# Tuning a minibinder against thioredoxin

The target is a thioredoxin from Thermoplasmata.

Target sequence: MGHRNEVVHELGENDFDDFLKKNRVVLVDFWAPWCMPCVIQGRMISKRMKDLPEGAMIAKVNVDLNPRIADKFRVRGIPQLYLMVNGKPVKGWTGLTPVEVLFKEISRHISI

Starting binder sequence: PSFFERQKEFHKKVYELFKRLLKRAAKGGDKEEIELLKKLFESFFEFFFENFGFNEDDENEDFRKEIEEEFEEYMDELVEKILKKQ

Predicted structure:
Amino acid sequence: MGHRNEVVHELGENDFDDFLKKNRVVLVDFWAPWCMPCVIQGRMISKRMKDLPEGAMIAKVNVDLNPRIADKFRVRGIPQLYLMVNGKPVKGWTGLTPVEVLFKEISRHISI
Amino acid sequence: PSFFERQKEFHKKVYELFKRLLKRAAKGGDKEEIELLKKLFESFFEFFFENFGFNEDDENEDFRKEIEEEFEEYMDELVEKILKKQ
């Protein structure tokens, strides 16, 4: 059952895997507070949450607090975004990315 | 250290220095210094953006303008938060 997603979920080691099991389509934003492009990326996404395709979730992972998750996905630079479908990355973007591009790709993976 | 790790440490140091300088200027009530610091950090951000943070086509002027507006809004929020933290 899809939820209207009004919030960005902050994840860590204790809830990351379970969140990806419970939610089929998740855009994961790897970031850090000292990374100004990361902060700008998150702000742009947050302002467009009403346009997020139904059934998709947005999550953030702080790479300083969660180095093991970052290593698992071989995050070499931030911001790093991954579109996760059934817990697996299907598309990635490194660097500041227009929200329109992100949400368009999300729409390709939302089924009726 | 790798190139990415050295850039990460540089970015962190500049961010912390900027926060310290902005905090001092905000507590002193020096509006001109606050605006100067915002412009200086914006110039640093644009340098970093062009070299390390941009993933899409530079030709998108609407996206570039959106980034600048978000940066300004975020800077204003930081100043306000610092002043409230008294």
């Amino acid at each position: 059952m899809g939820h209207r997603n009004e919030v960005v979920h902050e994840l860590g080691e204790n809830d990351f895997d379970d969140f990806l099991k419970k939610n089929r389509v998740v855009l994961v934003d790897f970031w850090a507070p000292w990374c100004m492009p990361c902060v700008i990326q998150g702000r742009m996404i947050s302002k467009r949450m009403k346009d997020l395709p139904e059934g998709a979730m947005i999550a953030k992972v702080n790479v300083d607090l969660n180095p093991r998750i970052a290593d698992k996905f071989r995050v070499r630079g931030i911001p790093q975004l991954y579109l996760m479908v059934n817990g697996k990355p299907v598309k990635g973007w490194t660097g500041l990315t227009p929200v329109e591009v992100l949400f368009k790709e999300i729409s390709r993976h939302i089924s009726i | 250290p790798s190139f990415f790790e050295r850039q990460k440490e540089f970015h962190k140091k500049v961010y912390e220095l900027f926060k310290r300088l902005l905090k001092r200027a905000a507590k002193g009530g020096d509006k001109e210094e606050i605006e100067l610091l915002k412009k200086l950090f914006e110039s640093f951000f644009e340098f970093f953006f062009e070299n390390f943070g941009f993933n899409e086509d530079d030709e998108n002027e609407d996206f570039r303008k959106e980034i600048e507006e978000e940066f300004e809004e975020y800077m204003d929020e930081l100043v306000e938060k610092i002043l409230k933290k008294q």

All structures and binding outcomes described here are computer predictions, and none comes from an experiment.

## 1. F45->V and Y74->I

Changing the binder's F45->V in helix 2 and Y74->I in helix 3 was computed to be favorable. The smaller V45 stayed against the target's M36 and P37 but no longer reached I40. Meanwhile I74 picked up I40 while keeping the tyrosine's contacts with target M36, V39 and R43. Branched aliphatic side chains may fit this largely hydrophobic helix better than rings, though either change could have driven the gain. This variant became the running best.

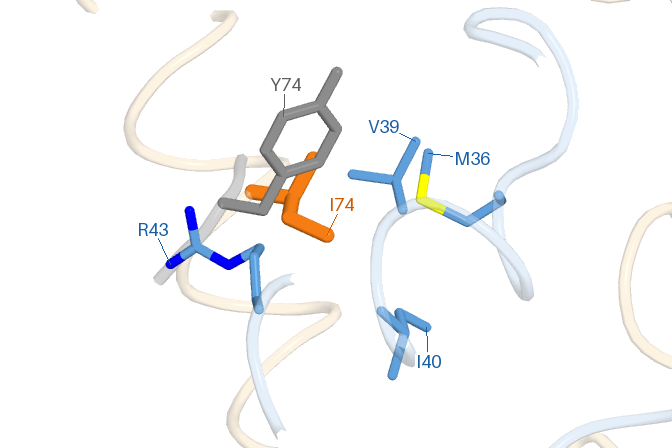
Y74->I beside target M36, V39, I40 and R43, with the old side chain in gray, the new one in orange and target residues in blue. Only one of the repeated predictions is pictured each time, with dashes for its possible hydrogen bonds; the text counts only contacts that most of the models share.

## 2. Y15->F and E70->D

The pairing of Y15->F in helix 1 with E70->D in helix 3 was expected to reduce affinity. F15 still lay against the target's W34. E70 had stretched along target I40, M44 and K47 and formed salt bridges with R43 and K47. Aspartate, one carbon shorter, touched R43 and kept only the K47 bridge, so lost reach seemed the likelier explanation. Neither change was kept.

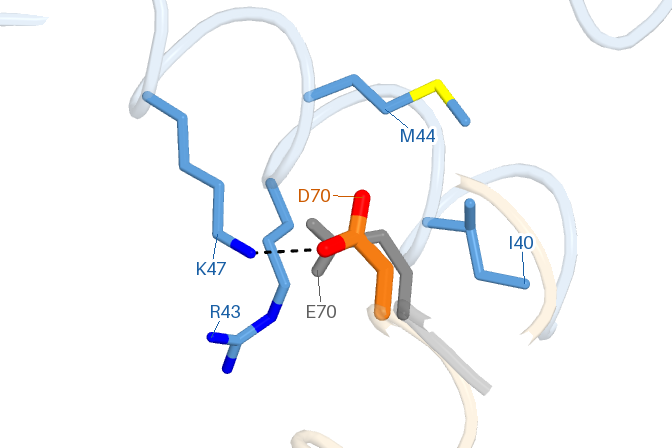
E70->D with target I40, R43, M44 and K47.

## 3. E73->D and M75->D

Introducing E73->D and M75->D, both in helix 3, was predicted to be severely damaging. No reliable bound arrangement emerged, so the new contacts were unknown. In the running best, E73 had paired with the target's R43 and K47, and M75 had rested on target M36. Shortening one side chain and putting a charge beside a methionine could each have hurt, and aspartate is also a poor helix former.

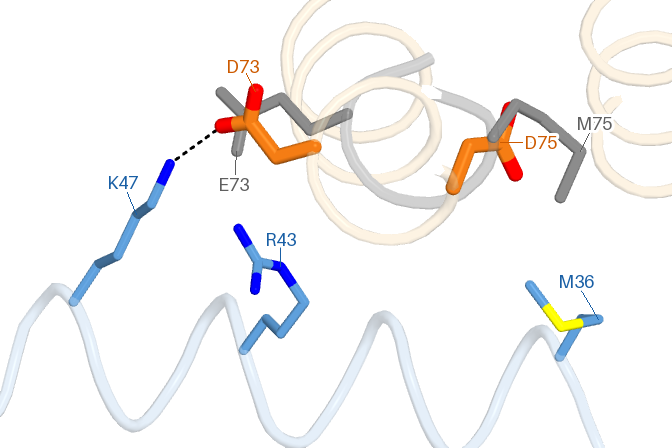
E73->D and M75->D with target M36, R43 and K47.

## 4. E70->R and E77->H

A variant carrying E70->R and E77->H in helix 3 was computed to be strongly unfavorable. R70 still covered the target's I40, R43, M44 and K47, but the salt bridges gave way to a positive charge close to K47. H77 only grazed target R43, which E77 had held in a salt bridge. Covering the surface was apparently not enough without the opposite charge.

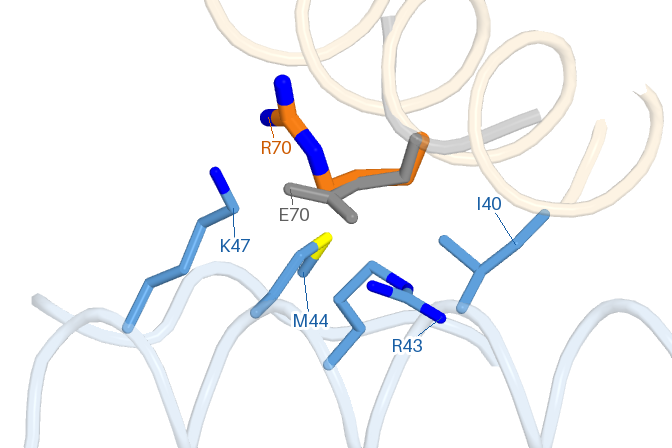
E70->R with target I40, R43, M44 and K47.

## 5. F52->I and E66->L

The changes F52->I, in the loop after helix 2, and E66->L, in helix 3, were predicted to be tolerated, with no clear gain or loss. Binder position 52 traded the target's I40 for P37, one hydrophobic partner for another. L66 stayed on target M44 but gave up the glutamate's salt bridge to R48. That bridge may have mattered little, unless the changes offset each other. The running best stayed as it was.

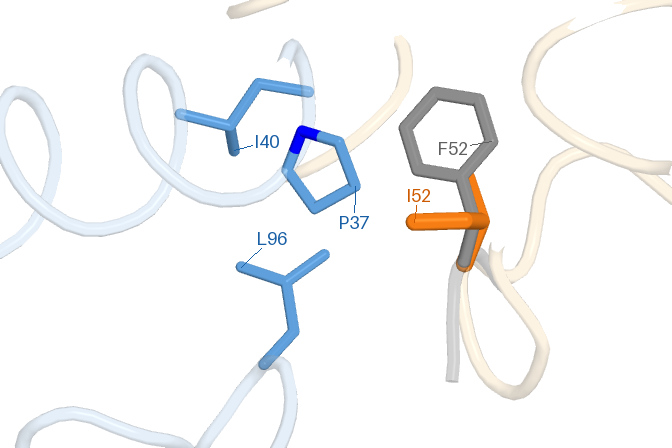
F52->I with target P37, I40 and L96.

## 6. K12->Y and E66->K

Affinity was expected to fall with K12->Y in helix 1 and E66->K in helix 3. Y12 remained on the target's W34 but could not replace the lysine's salt bridge to D64. K66 lost the bridge to target R48 and made little contact with M44. Since removing the charge at 66 had been tolerated in variant 5, the charge reversal or the loss of K12 was the more plausible cause.

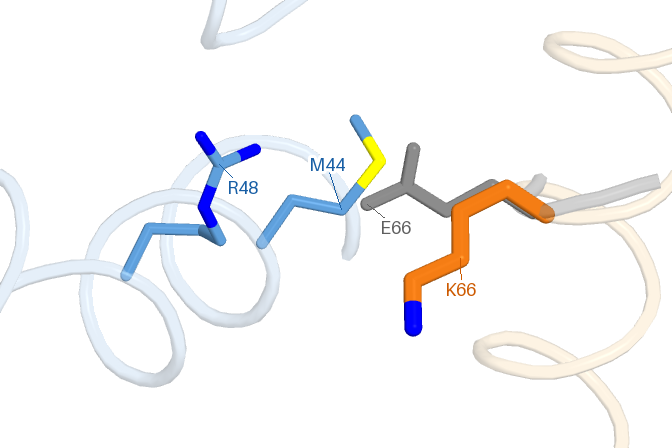
E66->K with target M44 and R48.

## 7. F52->Y and E70->K

Together, F52->Y in the loop and E70->K in helix 3 were predicted to be damaging. Y52 moved from the target's I40 to L96. K70 touched target I40 and R43, but lost M44, K47 and the glutamate's salt bridges. The binder's E73 also let go of K47. As with arginine, a positive side chain seemed a poor match for this basic patch.

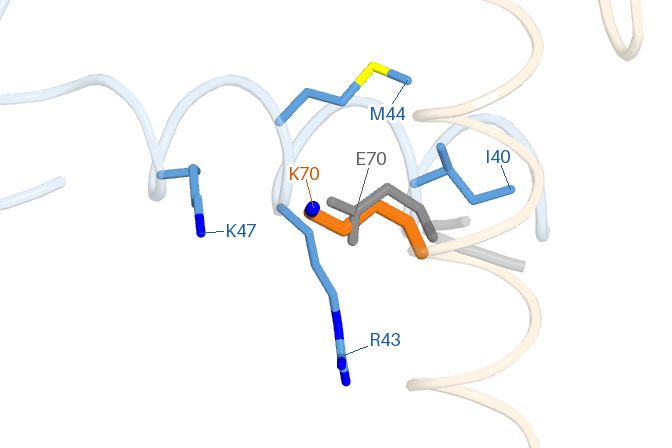
E70->K with target I40, R43, M44 and K47.

## 8. I67->M and E70->D

Combining I67->M with E70->D in helix 3 was computed to be highly unfavorable. The model could not place this binder with any certainty. I67 had sat against the target's L96, a helical turn from E70 and its salt bridges. D70 had fared less badly in variant 2, so methionine may have added to the trouble, but there were no dependable contacts to show how.

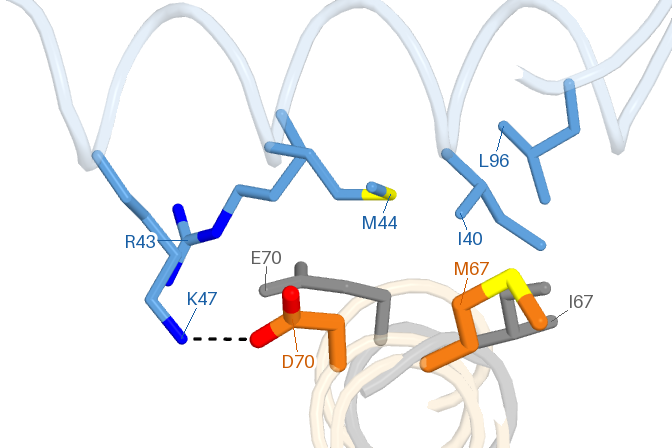
E70->D and I67->M with target I40, R43, M44, K47 and L96.

## 9. F4->E and F71->L

With F4->E in helix 1 and F71->L in helix 3, the binder was expected to lose affinity. E4 touched the target's R76 without forming a salt bridge, and lost the ring's contact with G77. L71 left target M36 and only brushed I40, while the binder's I74 also came off M36. Thinner hydrophobic cover around that methionine may have contributed.

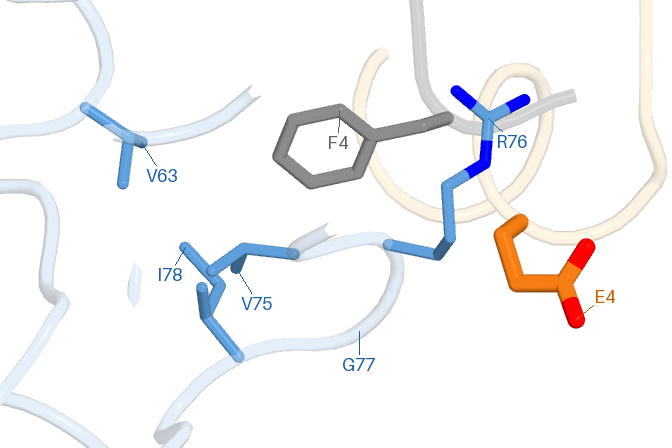
F4->E with target V63, V75, R76, G77 and I78.

## 10. D58->Y and F71->Y

The variant with D58->Y in the loop and F71->Y in helix 3 was predicted to be advantageous. D58 had had no lasting contact with the target, whereas Y58 lay against its W93, T97, P98 and V101. Y71 stayed on target M36, and the binder's G53 formed a backbone hydrogen bond with L96. An aromatic ring covering a mostly nonpolar patch was the likeliest source of the gain, although it was not tested alone. Both changes entered the running best.

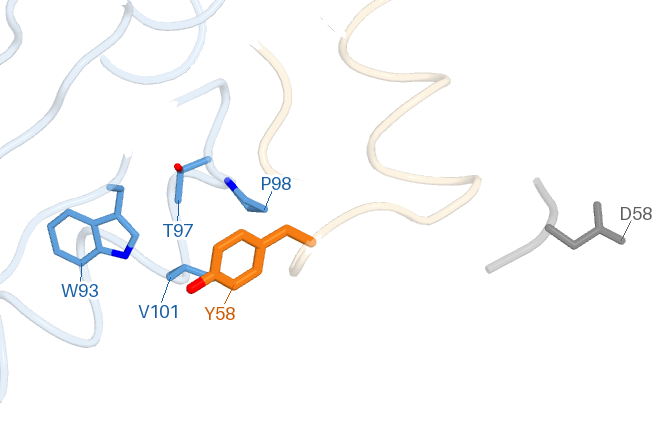
D58->Y with target W93, T97, P98 and V101, the old binder overlaid on the new pose.

## 11. F4->Y and E70->V

Making F4->Y in helix 1 and E70->V in helix 3 was computed to be unfavorable. F4 had covered the target's R76, G77 and I78, but Y4 only skimmed R76. V70 touched target I40 and R43, lost M44 and K47, and could form no salt bridge. A short hydrophobic group appeared to be no substitute for glutamate's length and charge, though the loss at position 4 may also have counted.

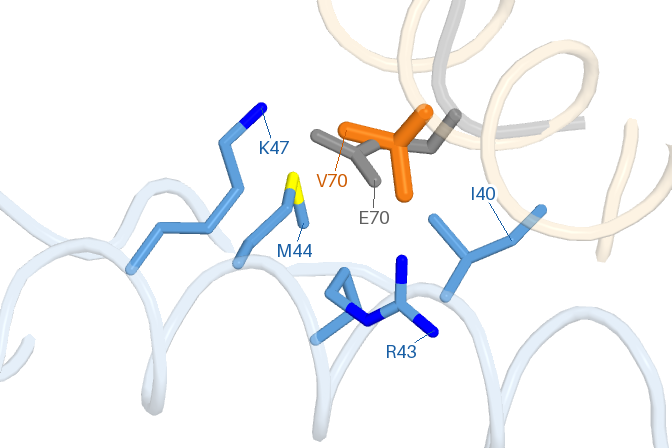
E70->V with target I40, R43, M44 and K47.

## 12. H11->A and I67->A

Two changes to alanine, H11->A in helix 1 and I67->A in helix 3, were expected to enhance affinity. A11 still met the target's W34, while A67 only lightly touched I40, M44 and L96, which the isoleucine had pressed against. Elsewhere, the binder's F49 gained target W34 and F54 gained L96. Removing bulk may have let these rings settle in, and alanine also favors helices. This variant became the running best.

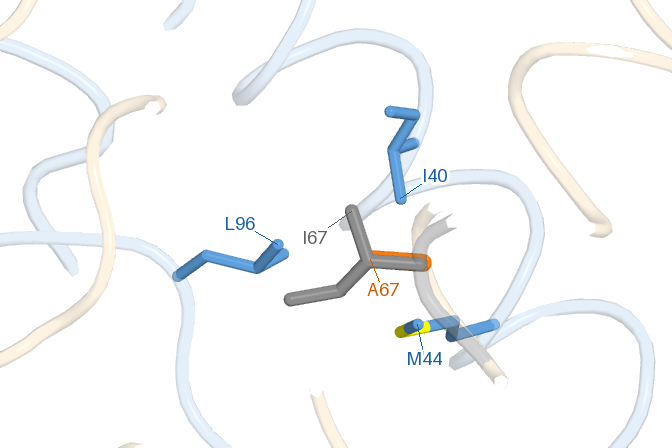
I67->A with target I40, M44 and L96.

## 13. F4->Y and F49->I

A large drop in affinity was expected from F4->Y in helix 1 with F49->I in helix 2. Y4 kept the target's R76 and added G77. F49 had rested on target W34, C35 and P37, whereas I49 made only glancing contact with P37 and I40. The binder's V45 lost P37 as well. Hydrophobicity alone seemed insufficient at 49, where a broad ring could reach the tryptophan.

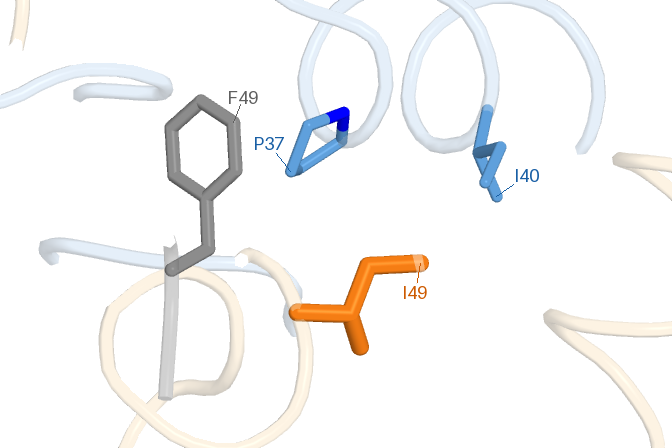
F49->I with target P37 and I40, the old binder overlaid on the new pose.

## 14. F4->Y and N51->Q

When F4->Y in helix 1 came with N51->Q in the loop, the result was computed to be unfavorable. Y4 touched the target's R76 just as F4 had, and neither residue at 51 engaged the target consistently. The binder's F52 slipped off target I40, but otherwise the contacts did little to explain the result.

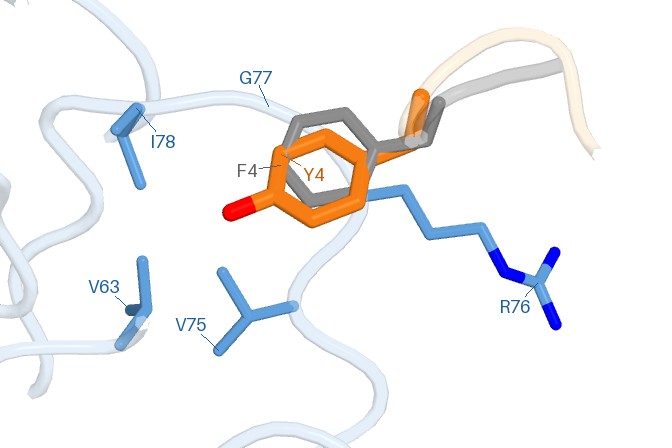
F4->Y with target V63, V75, R76, G77 and I78.

## 15. K31->E and G53->P

The changes K31->E in helix 2 and G53->P in the loop were predicted to be very damaging. Position 31 had no persistent target contact before or after. P53 kept the backbone hydrogen bond to the target's L96, but the binder's N55 lost its packing against T94 and G95, and F52 left I40. Rigid proline may have distorted a loop that relied on glycine's freedom.

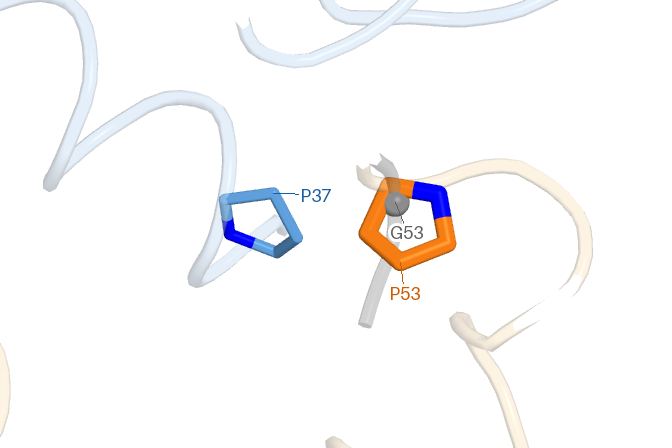
G53->P with target P37.

## 16. K12->L and F49->R

Pairing K12->L in helix 1 with F49->R in helix 2 was computed to be markedly unfavorable. L12 stayed on the target's W34 but lost the salt bridge to D64. R49 held no stable target contact, abandoning W34, C35 and P37. A flexible, charged side chain seemed ill suited to this nonpolar spot, again pointing to the value of the ring.

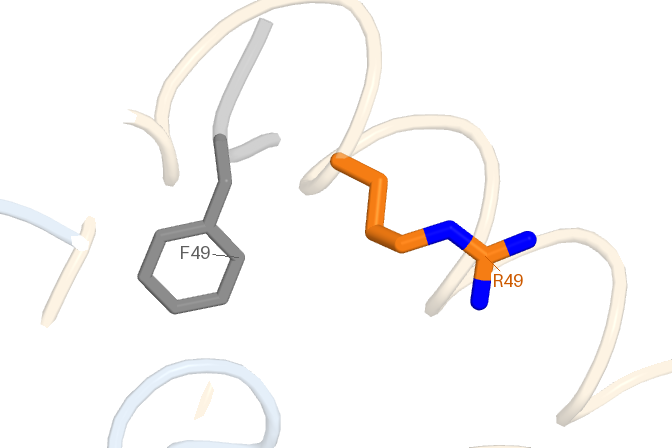
F49->R with the old binder overlaid on the new pose and no target residue near enough to draw.

## 17. V45->G and Y58->E

Affinity was expected to decline with V45->G in helix 2 and Y58->E in the loop. Glycine gave up the valine's contacts with the target's M36 and P37, and may have loosened the helix. E58 still touched target T97, P98 and V101, but offered a charge to a largely nonpolar surface. Either change could account for the loss.

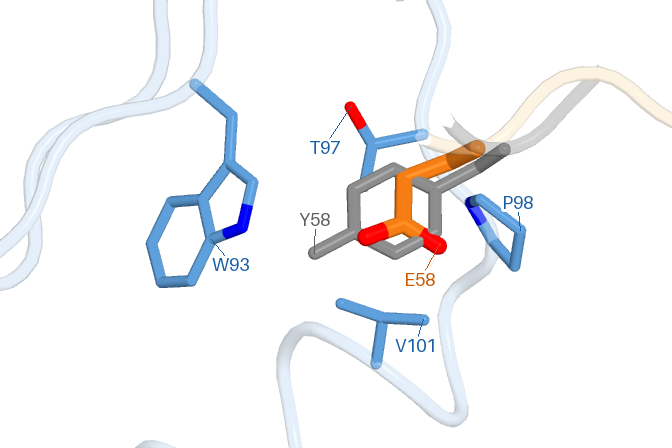
Y58->E with target W93, T97, P98 and V101.

## 18. F63->L and I74->F

The helix 3 changes F63->L and I74->F were predicted to be damaging. L63 kept the target's M44, L96 and P98 but fell short of T97. F74 kept target M36, V39 and R43 but missed I40, just as the original tyrosine had. This fitted the idea that isoleucine suits position 74 better than a ring does.

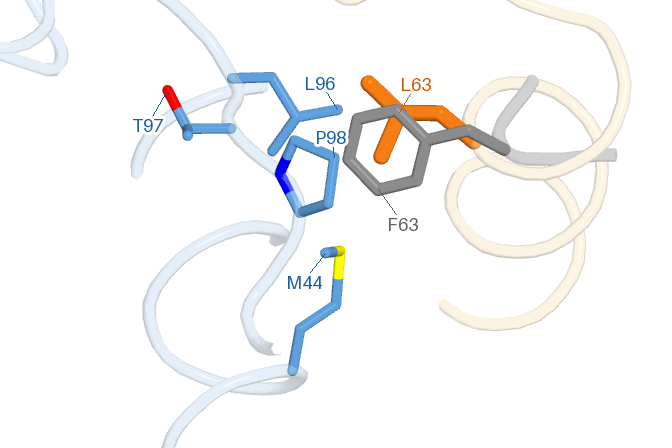
F63->L with target M44, L96, T97 and P98.

## 19. K12->I and N55->Y

Changing K12->I in helix 1 and N55->Y in the loop was computed to be unfavorable. I12 retained the target's W34 without the D64 salt bridge. N55 had nestled against target T94 and G95, hydrogen bonding to the T94 backbone and pairing its own backbone with L96. Y55 only grazed L96, and the binder's G53 lost its bond to that residue too. The ring was probably too bulky for this close backbone pairing.

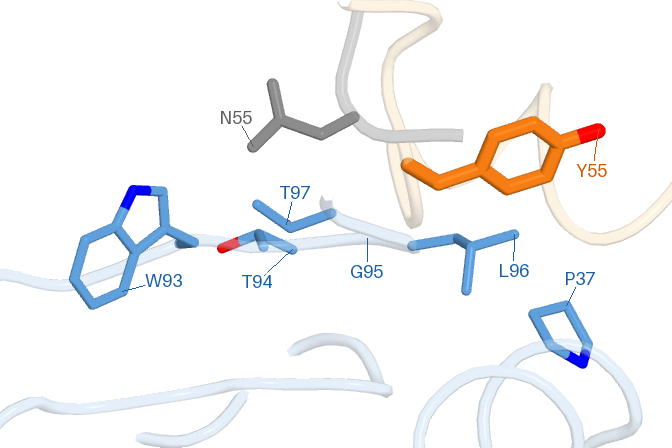
N55->Y with target P37, W93, T94, G95, L96 and T97.

## What this target wants from a binder

The best design overall was variant 12, carrying H11->A, F45->V, D58->Y, I67->A, F71->Y and Y74->I. It was computed to be far more favorable than the start, with a confidently modelled interface.

Final binder sequence: PSFFERQKEFAKKVYELFKRLLKRAAKGGDKEEIELLKKLFESFVEFFFENFGFNEDYENEDFRKEAEEEYEEIMDELVEKILKKQ

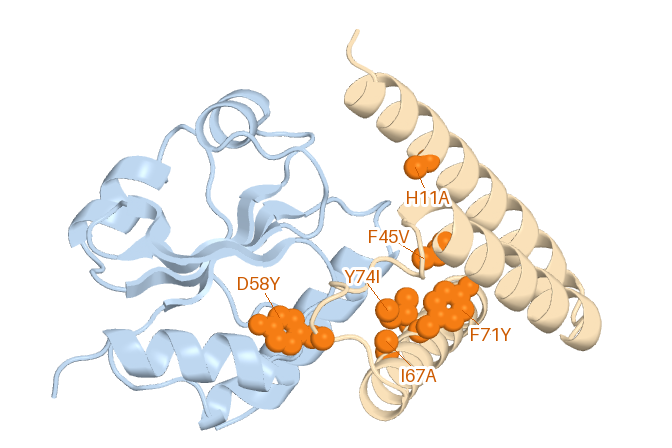
The final complex, with the target in pale blue, the binder in pale orange and side chains that differ from the start as orange spheres.

Because changes came in pairs, the preferences at single positions remain inferences. The predictions favored hydrophobic cover for the target's W34, M36, P37 and I40: on the binder, a phenylalanine at 49, aromatic rings at 41 and 71, and branched side chains at 45 and 74. More bulk was not always better, as the best design had alanine at 11 and 67.

Along the target's T94 to V101, they favored a binder loop with G53 and N55 for backbone hydrogen bonding, and rings at 54, 58 and 63 against the nonpolar surface. Around that core, they favored complementary charges: glutamates at binder 70, 73 and 77 facing target R43 and K47, and lysines at 8 and 12 lying along W34 and reaching D64.

The predictions argued against shortening, neutralizing or reversing the glutamate at binder 70, losing the ring at 49 or the lysine at 12, placing charges against the target's hydrophobic patches, and putting proline at 53 or a bulky ring at 55.